# Supplementary Note: Sequence variants of an 87-residue minibinder against the hydrogenase maturation factor HypA

Target, HypA from an Ignavibacteria bacterium: MHELSIAQEIINIVKTSLPDGHQKVKNVKIRVGKLSGVLSDSLKFCFESIIYQTELEGALLVIEEIPVQIKCNECNSISIIDDPFFQCKNCQSFDVQLISGKELEITEIELED
Starting binder, the first parent: QSRKIIIRLRMHFEEPFYRPKDKNDPDDYELIYRIRFTYQEGDDEPIEHEIDFTEEEYERFEEEGPSAIRLNALREFPEIVRERRAQ

Predicted starting complex, target first:
């Protein structure tokens, strides 16, 4: 995954989302799933590099890494998965659905008023 | 310290579902991937949208990378943000 391109797209969305007359972005919170293909440290570095000496300088990219979670269709339990084998940890069923792990979301933009 | 203004953007994949592809073949179904979005500014009522992708479209984005479909979908919201702000 090319983190520079992703960082640029995040910045474009942030700029589009800003209200008229607002001057300073304090924090940009994002959620990055472990199955997103995005390396969080690389993304943060790219973000900081792009905003240097721009109107966004000083904004912090705050990354919440989201685990892979499945919901079992047979027993309804939720399992956190650390490997590629999507099997319910409660009843060992393979009849599961992915409920988290692929996130790439801007969840919050905090501004200084 | 400073007064906080929060803008929230969220998306998630809903469970994929099948729908008929063609009325000429009632047993021919296609798999649909749906992404639901919400946008919320401060304490305002959230705005929701849905975007549907065919399996072919989903596969095309997956070839570009695991984040491509999400970034493409986020491009839908800038106009909505601008319209909300114009109110």
């Amino acid at each position: 995954m090319h983190e520079l391109s992703i960082a640029q797209e995040i910045i474009n969305i942030v700029k589009t989302s800003l209200p008229d007359g607002h001057q300073k972005v304090k924090n940009v919170k994002i959620r990055v799933g472990k199955l997103s293909g995005v390396l969080s440290d690389s993304l943060k570095f790219c973000f900081e590099s792009i905003i240097y000496q721009t109107e966004l300088e000083g904004a912090l990219l705050v990354i919440e890494e989201i685990p892979v979670q499945i919901k079992c269709n047979e027993c309804n339990s939720i399992s956190i998965i650390d490997d590629p084998f999507f099997q319910c940890k409660n009843c060992q069923s393979f009849d599961v659905q992915l409920i988290s792990g692929k996130e790439l979301e801007i969840t919050e933009i905090e501004l200084e008023d | 310290q400073s007064r906080k203004i929060i803008i929230r953007l969220r998306m998630h994949f809903e469970e994929p579902f099948y729908r008929p592809k063609d009325k000429n073949d009632p047993d021919d179904y296609e798999l649909i991937y749906r992404i639901r979005f919400t946008y919320q500014e401060g304490d305002d009522e959230p705005i929701e949208h849905e975007i549907d992708f065919t399996e072919e479209e989903y596969e095309r984005f997956e070839e570009e990378g695991p984040s491509a479909i999400r970034l493409n979908a986020l491009r839908e919201f800038p106009e909505i943000v601008r319209e909300r702000r114009a109110q």

All structures and binding outcomes described here were computed from models; none has been measured.

**Round 1.** The swap was R to L at position 82, on the binder's second helix. Against the parent, the R82L variant was predicted to tie on affinity, and the parent was kept. R82 had rested against the target's T16, and L82 did the same. Elsewhere, binder I5 gained contact with the target's P19, while I7 lost a backbone hydrogen bond with I109 and L74 lost its contact with I13. Trading charge for a greasy side chain probably mattered little because the one local contact survived.

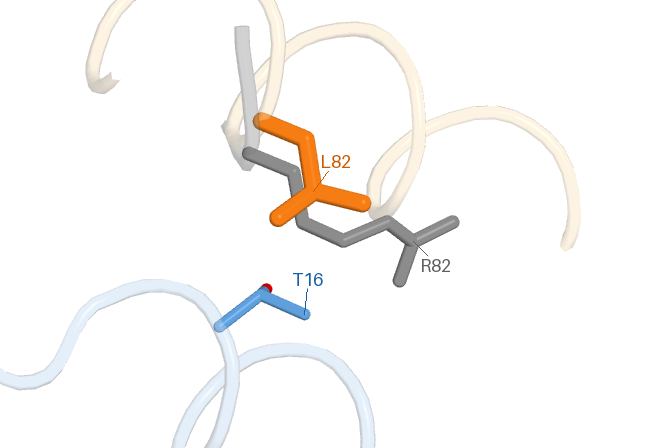
Close-up of R82L, with the old side chain in gray, the new one in orange and the target's T16 in blue. Here and below, any dashes link polar atoms that lie close in one sampled model; the text follows the consensus of the predictions, so the two can differ.

**Round 2.** Three swaps came together: L to F at position 9, on the first strand, and R to Q at positions 75 and 82, on the second helix. In this variant, the binder's predicted hold on the target was essentially unchanged, so the parent stayed. F9 kept the backbone hydrogen bond with the target's I106, but its side chain now met I13 rather than I106. Q75 gave up a salt bridge with the target's E9 and made only marginal contact there, and Q82 lost touch with T16. The contacts do not show why these losses cost so little.

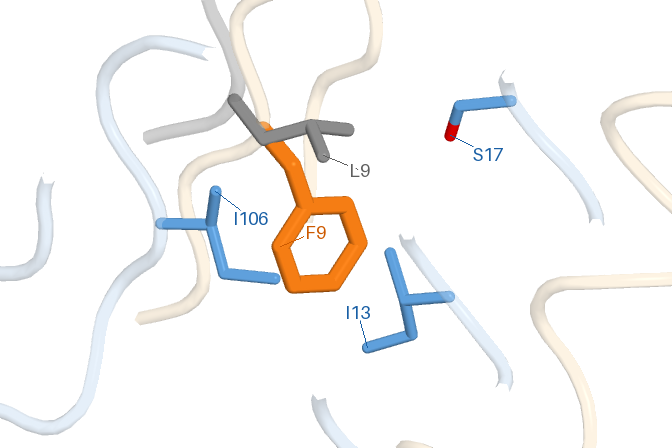
Close-up of L9F, with the target's I13, S17 and I106 drawn.

**Round 3.** This round combined L to K at position 9, E to D at position 15, R to S at position 70 and L to M at position 74. Together they were predicted to make the binder less potent than the parent, which was retained. In the parent, L9 lay against the target's I106, L74 against I13, and R70 against K102 and L104 with a hydrogen bond to the backbone of K102; E15 had no steady contact. The variant gave no reliable pose, so its new contacts cannot be read. A charged lysine replacing L9 beside an isoleucine may have contributed, but the four swaps cannot be separated.

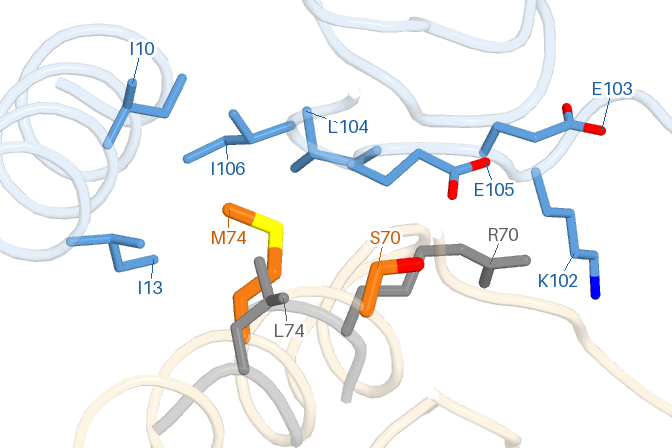
Close-up of L74M and R70S, with the target's I10, I13, K102, E103, L104, E105 and I106 drawn.

**Round 4.** The swaps were Q to K at position 1, L to Y at position 9, R to H at position 70 and R to F at position 85. Against the parent, this variant was predicted to tie on affinity, and the parent carried on. K1 gained a backbone hydrogen bond with the target's D113. Y9 packed on I13 and kept its backbone bond with I106. H70 still hydrogen-bonded to the backbone of K102 and touched S36 and L104, whereas F85 lost R85's contacts with S17. Gains and losses may have offset each other.

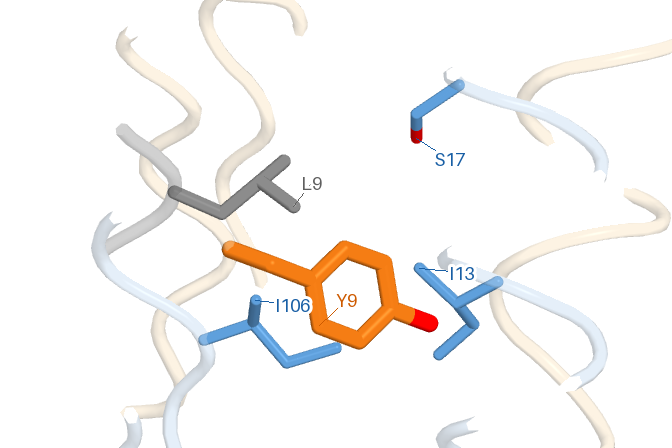
Close-up of L9Y, with the target's I13, S17 and I106 drawn.

**Round 5.** A single swap was made, L to D at position 9. In the L9D variant, the binder's predicted hold on the target was weaker, and the parent was kept. L9 had packed on the target's I106 and shared a backbone hydrogen bond with it; no trustworthy pose emerged for D9. The likely reason is that a charged, water-loving side chain suits this greasy spot poorly. With no other swap present, the loss belongs to this one.

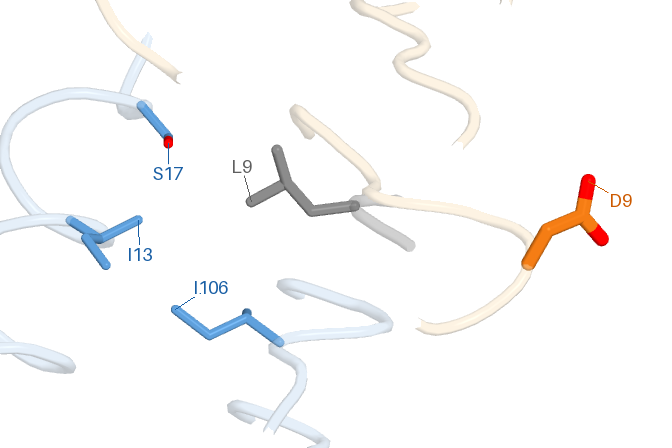
Close-up of L9D, laid onto the earlier design's pose, with the target's I13, S17 and I106 drawn.

**Round 6.** The swap was R to Y at position 70, on the second helix. It was predicted to make the binder far more potent than the parent, and R70Y became the new parent. Y70 kept R70's hydrogen bond to the backbone of the target's K102 and its contacts with K102 and L104, and added S36. The N-terminal residues Q1 and S2 also gained bonds, to D113 and E110, although I7, L71 and L74 each lost a contact. A plausible reason is that tyrosine offers a broad aromatic face as well as a polar group.

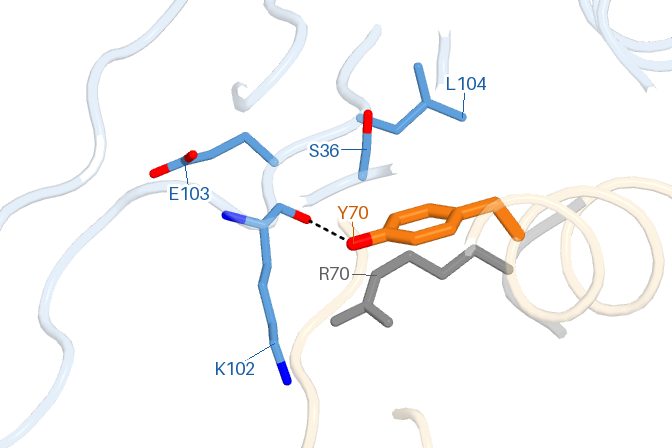
Close-up of R70Y, with the old binder laid onto the new pose and the target's S36, K102, E103 and L104 drawn.

**Round 7.** Four swaps were combined: I to Y at position 5, I to H at position 7, L to V at position 9 and P to S at position 66. Against the parent, this variant was predicted to lose heavily on affinity, and it was not carried forward. Y5 dropped I5's contact with the target's L18 but kept P19 and L111. H7 gained a hydrogen bond to the backbone of S17 and lost contact with I106. V9 kept both of L9's interactions, while S66 hardly met S36. Placing a polar histidine where isoleucine had sat among greasy residues may have hurt, though no swap was tested alone.

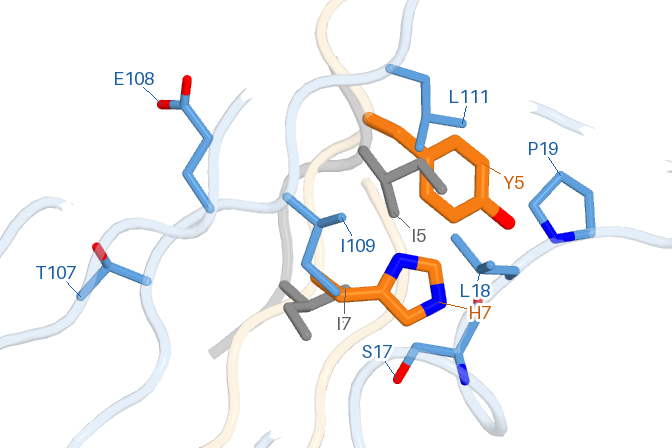
Close-up of I5Y and I7H, with the target's S17, L18, P19, T107, E108, I109 and L111 drawn.

**Round 8.** The swaps were I to G at position 5, D to S at position 25, E to F at position 41 and E to Q at position 76. In this variant, the binder's predicted hold on the target was stronger, and it became the new parent. G5 gave up I5's side-chain contacts but formed a backbone hydrogen bond with the target's L111. F41, on the third strand, packed on P19, which E41 had not done. Positions 25 and 76 touched nothing before or after. The whole pose shifted, and the N-terminal bonds gained in round 6 were lost. Swapping a charge for an aromatic ring beside a proline may have helped, but the credit cannot be divided.

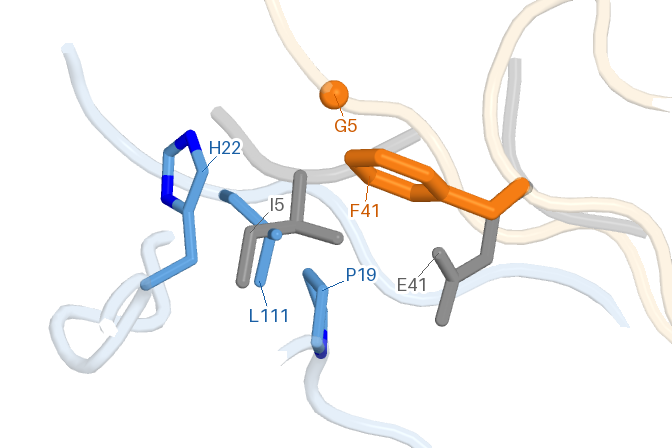
Close-up of I5G and E41F, with the old binder laid onto the new pose and the target's P19, H22 and L111 drawn.

**Round 9.** The swap was T to S at position 38, on the third strand. It was predicted to leave the binder about as potent as the parent, which stayed in place. Neither T38 nor S38 made steady contact with the target; the only change was a new contact between binder L71 and the target's M1. A small, conservative swap away from the interface would be expected to do little.

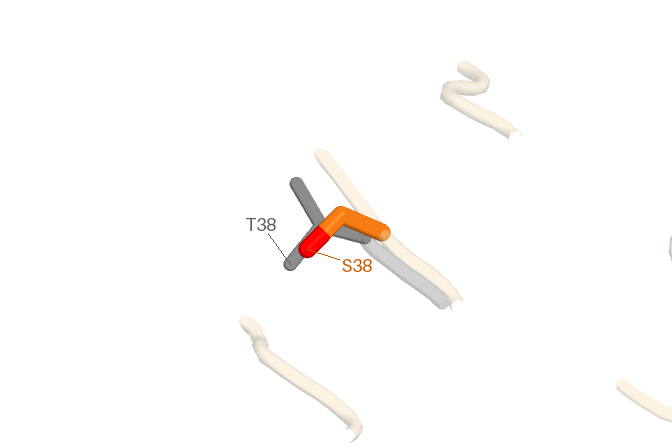
Close-up of T38S, where no target residue is close enough to be drawn.

**Round 10.** This variant carried K to E at position 4, L to P at position 9, Y to F at position 70 and R to K at position 82. Against the parent, it was predicted to lose by a wide margin, and the parent was kept. L9 had packed on the target's I106, T107 and I109 and shared a backbone hydrogen bond with T107; Y70 had packed on K102, E103 and L104. The variant's pose was too uncertain to interpret. Proline lacks the backbone N–H of other residues and often disrupts strands, so P9 is a reasonable suspect, though not an isolated one.

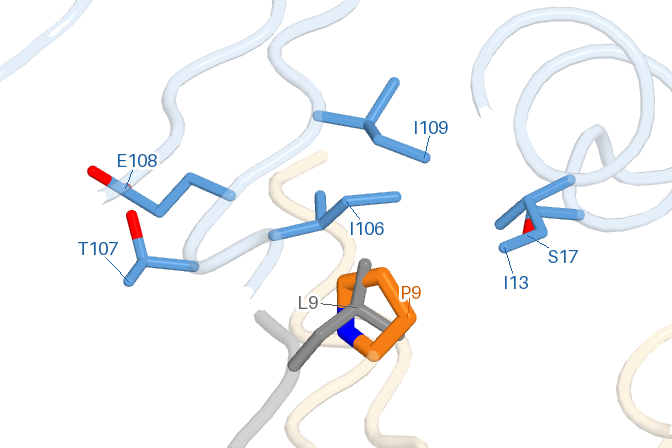
Close-up of L9P, with the target's I13, S17, I106, T107, E108 and I109 drawn.

**Round 11.** The swaps were M to F at position 11, P to K at position 66 and L to A at position 71. In this variant, the binder's predicted hold on the target was much weaker, and the parent remained. K66 lost P66's contacts with the target's L35 and K102, and A71 lost the slight touch L71 had on I6 and E9. F11 stayed marginal. Binder E62 also lost its salt bridge with K102. Lysine at position 66 may have been unwelcome because K102, nearby, is also positively charged.

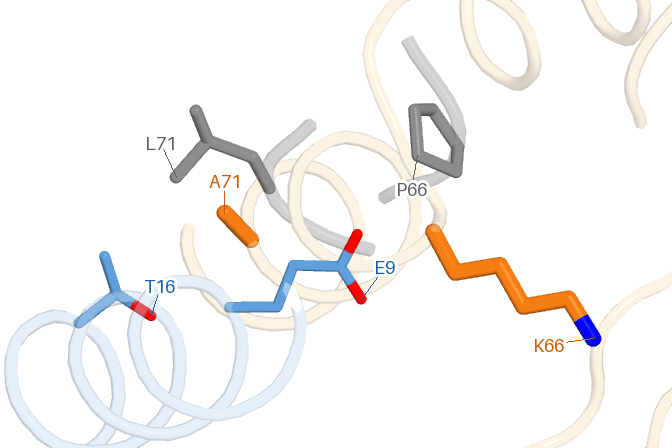
Close-up of P66K and L71A, with the old binder laid onto the new pose and the target's E9 and T16 drawn.

**Round 12.** Four swaps were made: R to K at position 3, L to V at position 9, E to A at position 62 and Y to D at position 70. Together they were predicted to make the binder far less potent than the parent, which was retained. K3 lost a salt bridge with the target's E110, and A62 lost one with K102. V9 kept its backbone bond with T107 but no longer packed on I106 or I109. D70 bonded to the backbone of L104 yet sat close to E105, and repulsion between these two acids is a likely contributor.

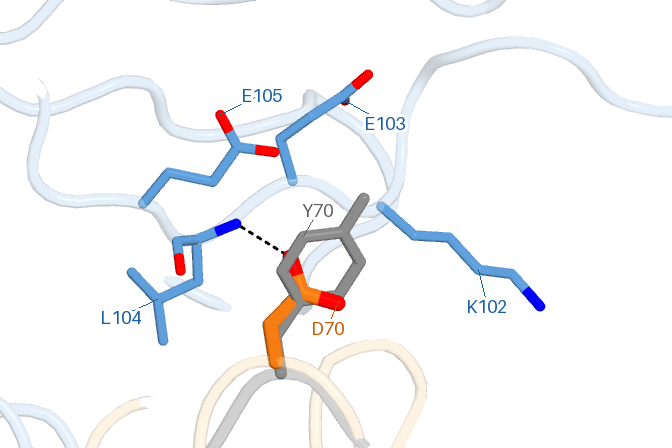
Close-up of Y70D, with the target's K102, E103, L104 and E105 drawn.

**Round 13.** The swaps were L to I at position 9, Y to H at position 70 and P to I at position 78. Against the parent, this variant was predicted to win on affinity, and it became the new parent. I9 packed on the target's I106 and kept the backbone bond with T107. H70 hydrogen-bonded to the backbone of K102 and packed on L104. I78 touched T16 and S17, where P78 had met N12, I13 and T16. The salt bridge between E62 and K102 was lost. The polar bond regained at position 70 may have helped, but the three swaps were not separated.

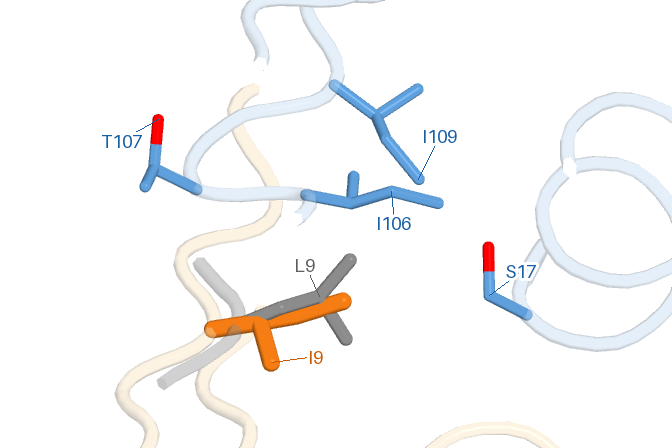
Close-up of L9I, with the target's S17, I106, T107 and I109 drawn.

**Round 14.** This round combined I to S at position 7, I to T at position 9, L to V at position 71 and R to V at position 85. In this variant, the binder's predicted hold on the target was much weaker, and the parent was kept. I7 had packed on the target's L18 and I109, I9 on I106, L71 on I6, E9 and L104, and R85 on P19. No dependable pose came out for the variant. Two greasy strand residues became small and polar at once, which may have weakened the packing.

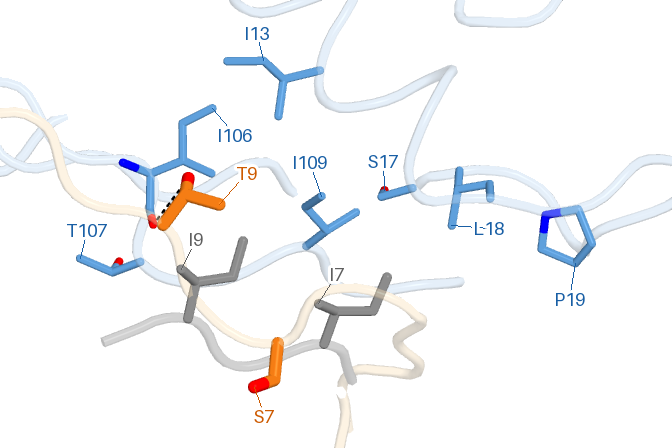
Close-up of I7S and I9T, with the target's I13, S17, L18, P19, I106, T107 and I109 drawn.

**Round 15.** A single swap was made, L to K at position 74, on the second helix. It was predicted to make the binder far less potent than the parent, which stayed. K74 still packed on the target's I13 and I106, and it added E105 and a hydrogen bond to the backbone of I106; I9, however, lost its contact with I106. The contact list alone does not explain so large a drop. The cost of burying a charge between two isoleucines is a likely reason.

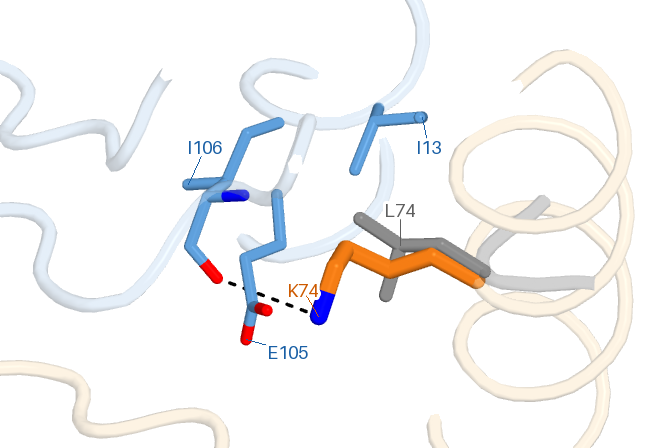
Close-up of L74K, with the target's I13, E105 and I106 drawn.

**Round 16.** The swaps were I to V at position 7, M to H at position 11, F to Y at position 41 and L to D at position 74. Against the parent, this variant was predicted to lose on affinity, and it was set aside. V7 lost contact with the target's L18 but kept I109, while H11 and Y41 kept their predecessors' contacts. D74 bonded to the backbone of I106 but no longer packed on I13 or I106. Again, a charge in a greasy pocket may be to blame, although other swaps were present.

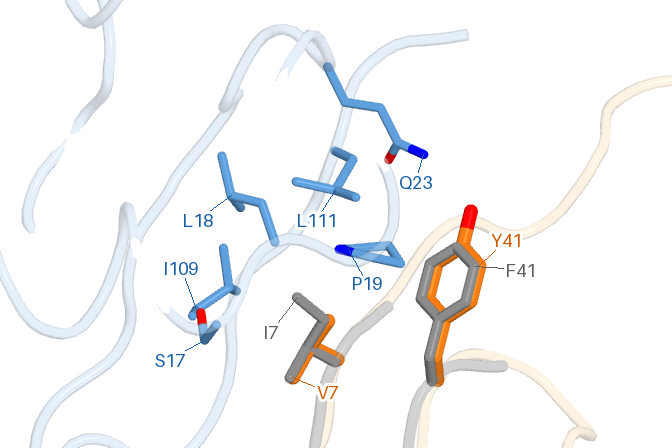
Close-up of I7V and F41Y, with the target's S17, L18, P19, Q23, I109 and L111 drawn.

The best design overall was therefore the round 13 variant, predicted to bind far better than the starting binder.

Final binder: QSRKGIIRIRMHFEEPFYRPKDKNSPDDYELIYRIRFTYQFGDDEPIEHEIDFTEEEYERFEEEGPSAIHLNALRQFIEIVRERRAQ

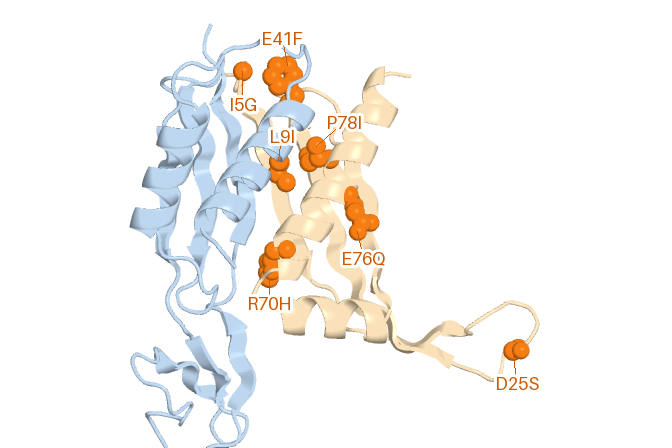
The whole final complex, with the target in pale blue, the binder in pale orange and the side chains that differ from the start as orange spheres.

**What this target wants from a binder.** The predictions favor a binder whose first strand pairs with the target's strand at I106 to L111, and whose second helix lies against the target helix carrying I6, E9, I13 and T16. Position 9 called for a greasy side chain. Leucine and isoleucine sat in the successive parents, and phenylalanine and tyrosine appeared in ties. Aspartate alone was harmful, and lysine, proline and threonine appeared only in losing groups, as did valine, whose own part is unclear. Isoleucine is the safer choice at position 7, since histidine, serine and valine all came in losing groups.

Position 74 should stay greasy: lysine alone was very costly, and the groups with aspartate or methionine also lost. Position 70 favored an aromatic ring that can also hydrogen-bond. Tyrosine alone brought a large gain over arginine, and histidine came with a later one, while serine, phenylalanine and aspartate appeared only in losing groups. Leucine at position 71 and proline at position 66 are worth keeping, though the evidence there is shared with other swaps. Glycine at position 5 and phenylalanine at position 41 arrived together in an improved design, so their separate value is unknown. Position 82 tolerated leucine, and position 38 tolerated serine. Above all, the predictions advise against placing charge next to the target's I13 and I106, or an acid beside its E105.